# A nanobody against the S-protein homolog of Lactuca sativa

Target, the lettuce S-protein homolog: MCTHACITPKWDLDVINTISDDIFTLIKSRDNNLGNHTLPFNGNYHRSFGERVVGVTPFYSVWWGSRFQTLNLFNEDVEQNYCYIDGMHDSNCYWFVKPDGFYASAYPNPSGDKVYFVQHWN

Starting nanobody, numbered sequentially along the chain: EVQLVESGGGLVEAGGSLRLSCVASGLTSSILSMAWFRQVPGQEREFVSHIYWRSGKTYYADSVKGRFTISRDNAKNAMYLQMNELKPDDTAVYYCAAKVPVSDNRYSPEEYQFWGQGTQVTVSS

Computed backbone of the complex, before any changes:
């Protein structure tokens, strides 16, 4: 039970289109549609999650022309491998959609060693 | 491909200690986490412990908490299981396993793509 001074982890999620073309996204958590969005070049989808989404793994489907992919948007594997910053209570996950696939980072402007390849387009 | 090789098993008296090692080779940069499972003949593989490769965050089965400690050495591509206060019920073949794709379940053997050959741990009373 959480009482006074309890700090609940906050999850910030960004999906950033780095392709010089539109992409279409559908983001779902369990049975809930969290949004349909068209992202232009440099477009950003941002969403904050509180503890109420614990045990629900959000995922998104992404289209670029005939290309398609579905990814787990955020779960403990993503957090601990791609969005991890030692000593931080809050988690920030930045997804970069690129022509060769999908990358994740804990930083909004990561250096090369702080950004991780996750998956190819289908 | 990832190859995993366990070592460190053997025969030990109850109350004793053993340290298992698992060395990974091949395409190890793809490993998200590693785990130890154990199996008694005729039974399903049982989760023992899990460690996230990058963060070092750990999980343990209730039956081993406080007695077993999982650790890793990223420079050596190695994972370890320090087993203290061993009991006859800990007798099993111990397997190391590696998980590569993102998943929601660390406790189920089917979520792990690469496995070692196993090392026997026998605890005498």
């Amino acid at each position: 039970m959480c009482t006074h001074a309890c700090i609940t982890p906050k999850w910030d999620l960004d999906v950033i289109n780095t392709i010089s073309d539109d992409i279409f996204t559908l983001i779902k958590s369990r049975d809930n549609n969290l949004g349909n969005h068209t992202l232009p070049f440099n477009g950003n989808y941002h969403r904050s999650f509180g503890e109420r989404v614990v045990g629900v793994t959000p995922f998104y489907s992404v289209w670029w022309g005939s290309r398609f992919q579905t990814l787990n948007l955020f779960n403990e594997d993503v957090e601990q491998n791609y969005c991890y910053i030692d000593g931080m209570h809050d988690s920030n996950c930045y997804w970069f959609v690129k022509p060769d696939g999908f990358y994740a980072s804990a930083y909004p402007n990561p250096s090369g060693d702080k950004v991780y390849f996750v998956q190819h387009w289908n | 491909e990832v190859q995993l090789v366990e070592s460190g098993g053997g025969l030990v008296e109850a109350g004793g200690s053993l340290r298992l090692s698992c060395v990974a080779s091949g395409l190890t940069s793809s490993i998200l986490s590693m785990a130890w499972f154990r199996q008694v003949p005729g039974q399903e593989r049982e989760f023992v412990s899990h460690i996230y490769w990058r963060s070092g965050k750990t999980y343990y089965a209730d039956s081993v908490k406080g007695r077993f400690t999982i650790s890793r050495d990223n420079a050596k591509n190695a994972m370890y299981l320090q087993m203290n206060e061993l009991k006859p019920d800990d007798t099993a073949v111990y397997y190391c396993a590696a998980k590569v794709p993102v998943s929601d379940n660390r406790y189920s053997p089917e979520e792990y793509q690469f496995w070692g050959q196993g090392t026997q741990v026998t605890v005498s009373s």

Every structure and binding outcome here was a computed prediction, not a measurement.

## The CDR2 and CDR3 loops

The first variant was S55->T/V102->I. Binder S55 had hydrogen-bonded to target Q80 and rested against Q80 and Y84, while binder V102 had lain against target N72, D77 and V78. S55->T/V102->I on the target: a predicted improvement. T55 kept the serine's contacts, and I102 left N72 but added target Y82 and V118. Slightly larger side chains may have covered more nonpolar surface, though neither change was tested alone. This variant became the template, the design on which further changes were made.

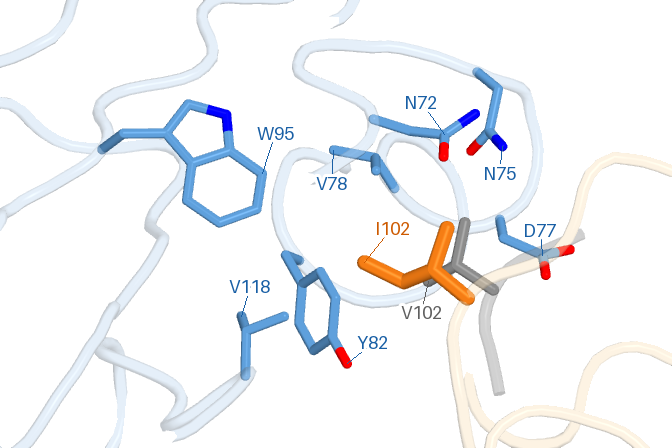
V102->I, with the old side chain gray, the new one orange and target residues, including D77, V78, Y82 and V118, blue. Only one of the repeated predictions is pictured each time, with dashes for its possible hydrogen bonds; only those that persist from model to model count as bonds in the text.

P101->Q replaced a CDR3 proline that had only grazed target D77. As long as P101->Q was included, the binder was predicted to outbind the template. Q101 also just brushed D77, so the contacts did not explain the gain. The change was carried forward.

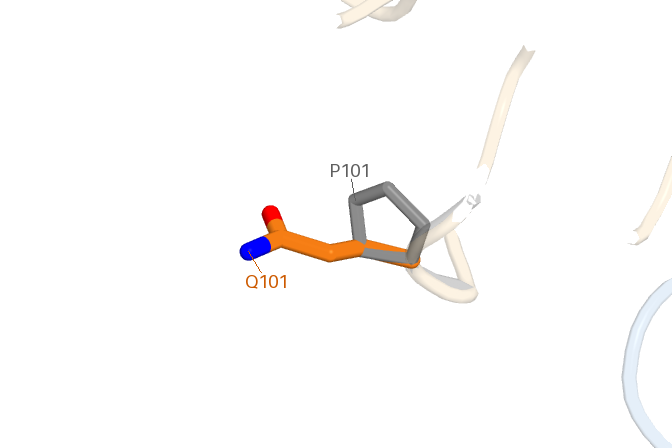
P101->Q, with no target residue near enough to be drawn.

R54->Q/K57->R altered two basic residues in CDR2. R54 had hydrogen-bonded to the target backbone at N81 and Y84, and K57 had formed a salt bridge with target E76 while touching Q80. Against the target, the pair made for a far worse binder in the prediction. Q54 lay against target N81, Y82 and Y116, with a backbone hydrogen bond to N81. R57 left E76 to bond with target Q80 and Y84, and binder T55 lost its hold on Q80. This rearrangement probably caused the loss, but it could not be assigned to either change. The template stayed.

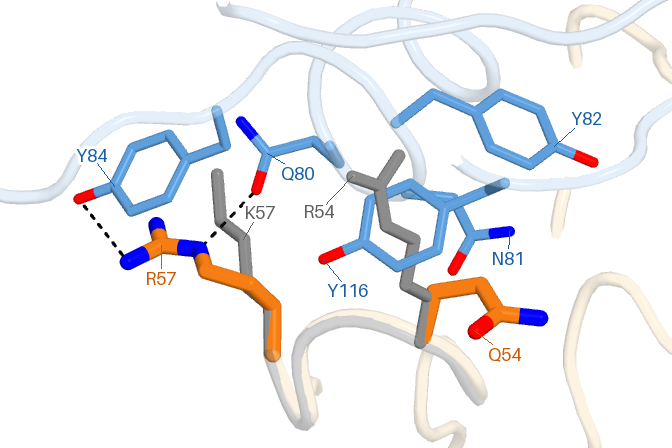
R54->Q/K57->R near target Q80, N81, Y82, Y84 and Y116, with the old binder laid onto the new pose.

## CDR2 beside target E76

Next came K57->Y/Y59->H/N105->D. Binder K57 and Y59 had both engaged target E76, one by a salt bridge and the other by a hydrogen bond and packing, while N105 in CDR3 had no lasting target contact. The three changes on the target: probable improvement. Y57 lay against E76 and Q80, H59 kept a hydrogen bond to E76, and D105 found no steady partner. Binder Y52 gained a hydrogen bond to E76, and binder I102 slipped off target V78. Neutral polar partners apparently served E76 well, although no single change could be credited. All three entered the template.

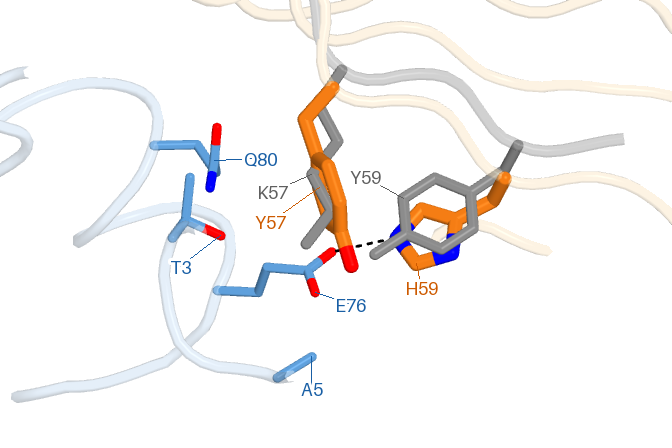
K57->Y/Y59->H beside target T3, A5, E76 and Q80.

Y57->R put a positive charge where the tyrosine had rested on target E76 and Q80. With Y57->R included, the binder was expected to track the template closely. R57 touched the same two residues and formed a salt bridge with E76, while binder Y52 traded its bond to E76 for one to the backbone of target D77. The gains and losses may have cancelled, and a salt bridge often adds little once both charges have shed water. The template kept Y57.

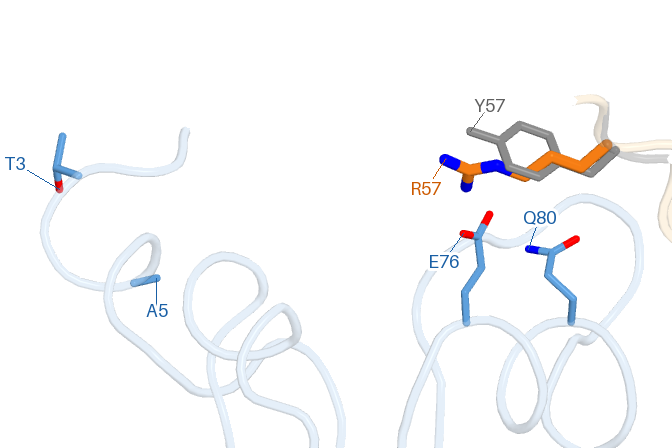
Y57->R beside target T3, A5, E76 and Q80.

Y52->W enlarged a CDR2 residue that had hydrogen-bonded to target E76 and D77 and lain against both of them and Q80, all in a helical stretch. Against the target, Y52->W made for a much weaker predicted binder. W52 still touched all three but bonded to none, and binder Y57 and H59 both lost contact with E76. The indole lacked the hydroxyl, and its bulk probably disturbed its neighbours as well. The change was dropped.

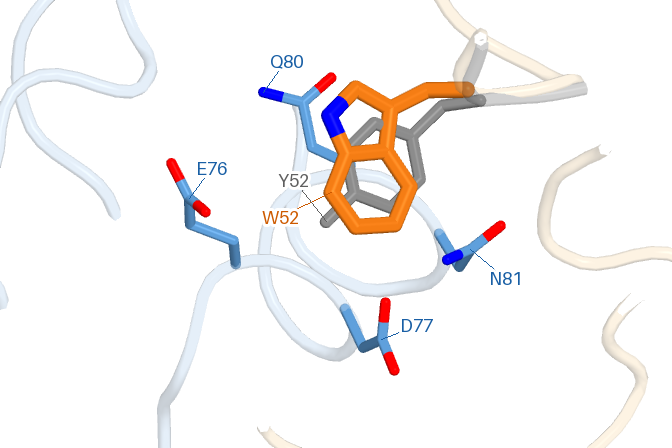
Y52->W among target E76, D77, Q80 and N81.

## Around target D77, Q80 and Y84

T55->M/I102->H changed both loops. T55 had hydrogen-bonded to target Q80 and touched Q80 and Y84, and I102 had sat against target D77 and Y82. T55->M/I102->H on the target: probable impairment. M55 kept the packing without the hydrogen bond, and H102 bonded to Y82 and touched target V118 but left D77. Binder K99 lost its salt bridge to D77, binder S103 lost its backbone bonds to target N75 and D77, and binder D104 came close to the like charge of D77. The disrupted network around D77 was the likely cost, though the two changes were not separated. Neither was kept.

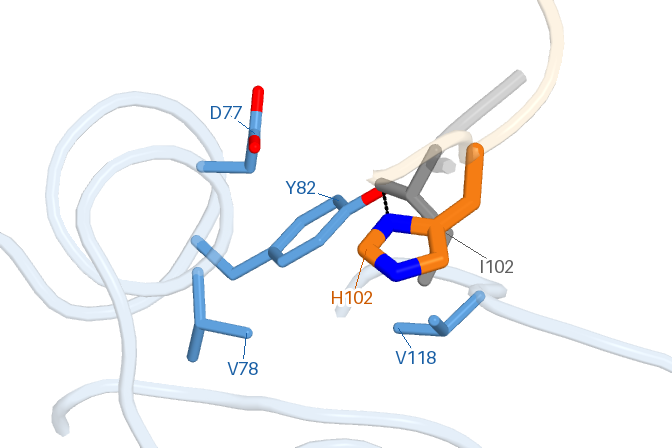
I102->H near target D77, V78, Y82 and V118, with the old binder laid onto the new pose.

Y52->F removed only the hydroxyl from the tyrosine that had bonded to target E76 and D77. As long as Y52->F was included, the binder was predicted to underperform the template. The ring still lay against E76, D77 and Q80, but both hydrogen bonds were gone, and binder R54 lost contact with target Y116. This suggested that the hydroxyl contributed something beyond the fit of the ring. Y52 stayed.

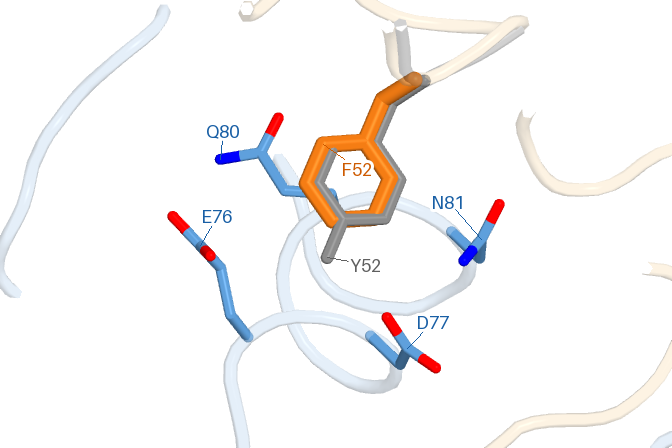
Y52->F among target E76, D77, Q80 and N81.

T55->D placed an acid where the threonine had bonded to target Q80 and touched Y84. Against the target, T55->D made for a far poorer binder in the model. No reliable pose emerged, so there were no contacts to read. A carboxylate may have been costly to bury against Q80 and Y84, particularly on a face that also carried the acidic E76 and D77. The template kept T55.

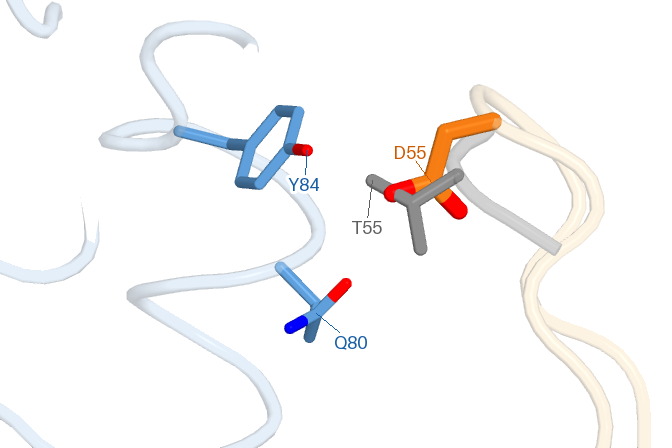
T55->D beside target Q80 and Y84.

Y52->G took away the whole side chain that had spanned target E76, D77 and Q80. Y52->G on the target: probable impairment, and a large one. The binder could not be placed with confidence. Since phenylalanine had cost less, the ring itself probably mattered, and glycine may also have loosened the loop. The template was unchanged.

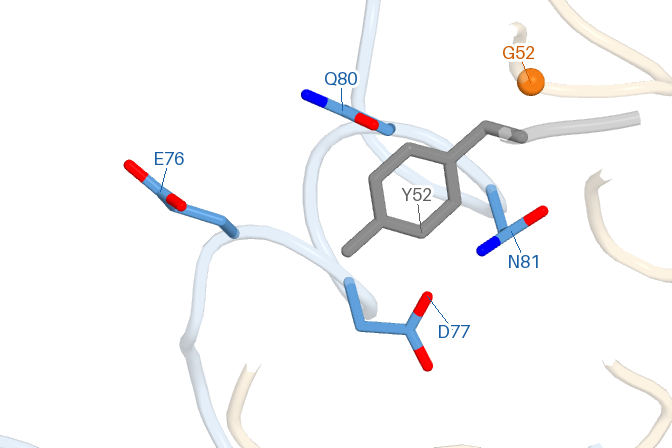
Y52->G among target E76, D77, Q80 and N81.

Y57->H substituted a smaller ring for the one lying on target E76 and Q80. With Y57->H in place, predicted binding stayed close to that of the template. H57 touched only Q80, and binder Y52 lost its hydrogen bond to E76. Binder position 57 thus appeared tolerant. The Y52 bond to E76 had now gone twice without clear cost, hinting that its bond to target D77 mattered more. Y57 was retained.

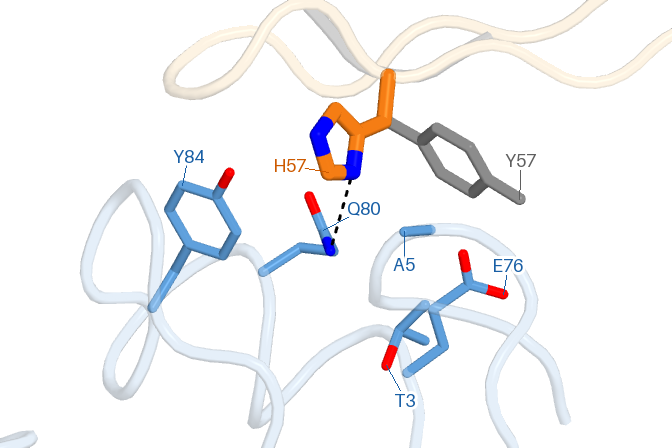
Y57->H beside target T3, A5, E76, Q80 and Y84.

Y52->I/T55->V/K99->R altered three polar contacts: the bonds of Y52 to target E76 and D77, the bond of T55 to target Q80, and the salt bridge from K99 in CDR3 to D77. Against the target, the trio made for far worse computed binding. I52 only skimmed target Q80 and N81, V55 packed without a hydrogen bond, and R99 kept the salt bridge. Binder Y57 and H59 let go of E76, while CDR3 picked up some packing. Loss of the tyrosine was a plausible cause, given the earlier variants at that position, but it was not isolated here. None of the three was kept.

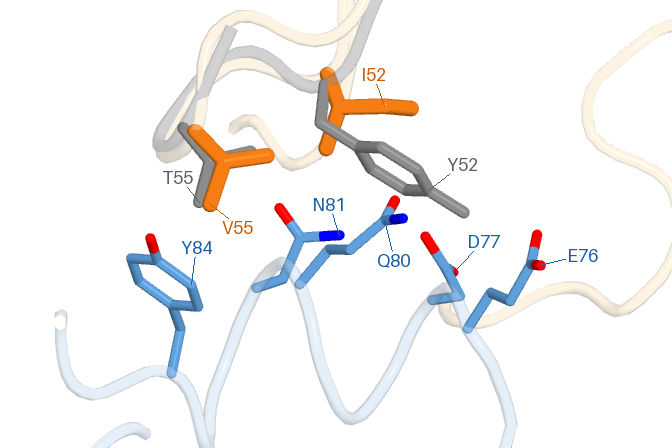
Y52->I/T55->V among target E76, D77, Q80, N81 and Y84.

## From target Y82 to N75

L32->R changed a CDR1 leucine that had nestled against target N81 and Y82. As long as L32->R was included, the binder was expected to fall far short of the template. R32 still touched N81 but exchanged its packing on Y82 for a hydrogen bond. Binder R54 left target Y116 and gained a bond to the backbone of target Q80, and binder Y57 reached target A5. The site probably suited a compact nonpolar group better than a long charged one, despite the added hydrogen bonds. L32 stayed.

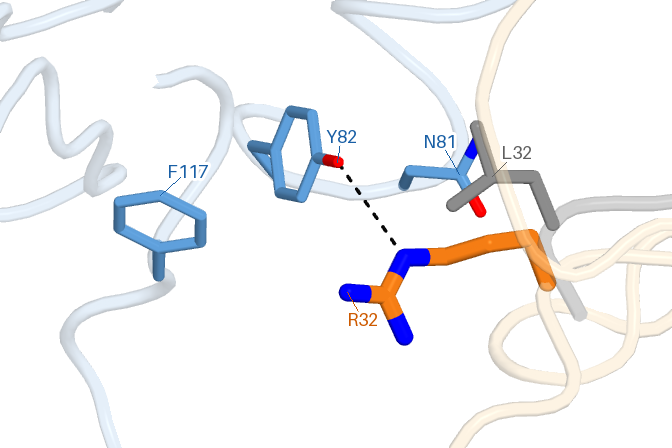
L32->R beside target N81, Y82 and F117.

I102->P/D104->G altered two CDR3 residues. I102 had rested on target D77 and Y82, and D104 had hydrogen-bonded to target T57, N72 and N75. I102->P/D104->G on the target: probable impairment. Both new residues made only glancing contact, and binder S103 lost its backbone bond to N75, although binder Y52 gained contact with target N81. Lost packing, lost hydrogen bonds or an altered loop shape could each have contributed. The pair was set aside.

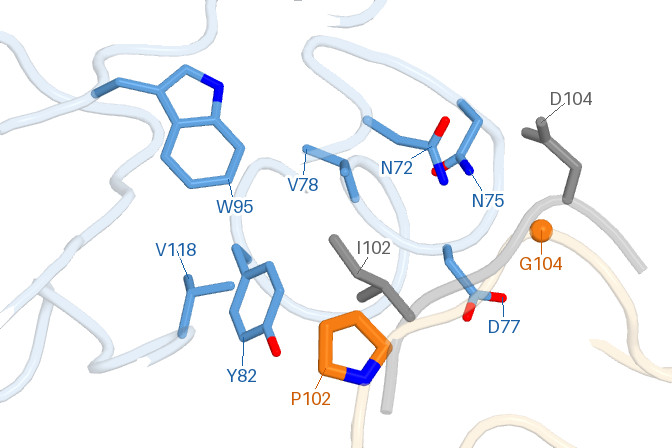
I102->P/D104->G near target residues including N72, N75, D77, Y82 and V118.

Y52->K/D104->Y replaced the tyrosine bonded to target E76 and D77 and the aspartate bonded to target T57, N72 and N75. Against the target, the pair made for a much worse predicted binder. The model gave no trustworthy pose, so contacts could not explain the result. A lysine might have seemed a match for the two acids, but it lacked the ring, and a tyrosine may have been too large for the aspartate's polar site. Neither change was adopted.

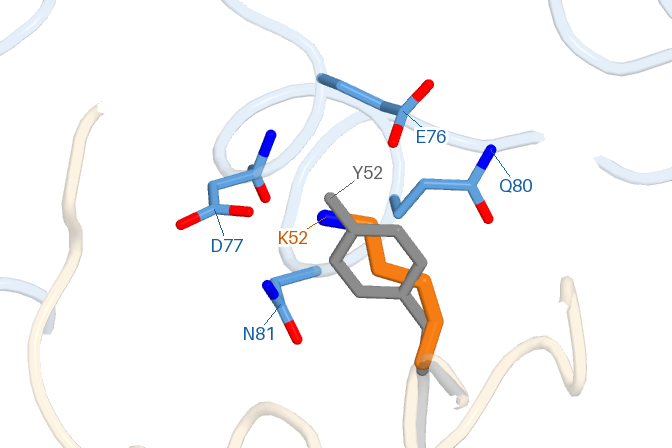
Y52->K among target E76, D77, Q80 and N81, with the variant laid onto the earlier design's pose.

## The whole interface

The best design carried S55->T/K57->Y/Y59->H/P101->Q/V102->I/N105->D. It was predicted to bind far better than the starting nanobody, with moderate confidence in its modelled interface.

Final sequence: EVQLVESGGGLVEAGGSLRLSCVASGLTSSILSMAWFRQVPGQEREFVSHIYWRTGYTHYADSVKGRFTISRDNAKNAMYLQMNELKPDDTAVYYCAAKVQISDDRYSPEEYQFWGQGTQVTVSS

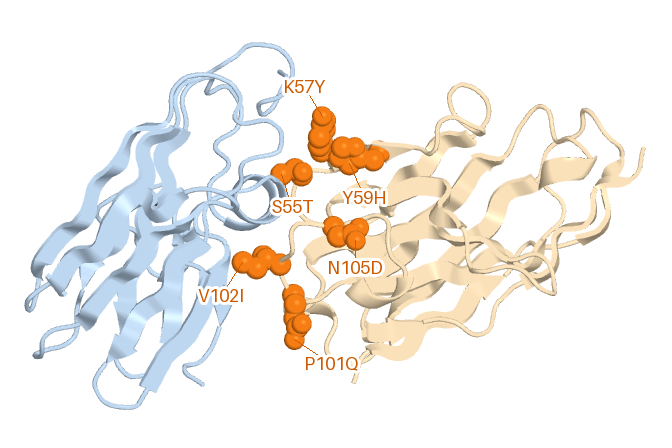
The final complex, with the target pale blue, the binder pale orange and the side chains that differ from the start as orange spheres.

The predictions favored a binder that gripped the target's helical stretch from E76 to Y82 with both packing and hydrogen bonds. Binder position 52 needed tyrosine, apparently for both its ring and its hydroxyl, and every variant that replaced it fared worse. Leucine suited binder position 32 against target N81 and Y82, and a small neutral hydroxyl side chain suited position 55 beside target Q80 and Y84. Position 57 accepted tyrosine, arginine or histidine about equally, and glutamine was preferred to proline at 101 for no visible reason.

Evidence elsewhere came only from combined changes. It favored keeping binder R54 at the target backbone, H59 at target E76, K99 at target D77, I102 against target D77 and Y82, and D104 among target T57, N72 and N75. The predictions argued against arginine at binder position 32, aspartate at 55, any of the tested substitutes for Y52, and changes that pulled CDR3 away from target N75 and D77.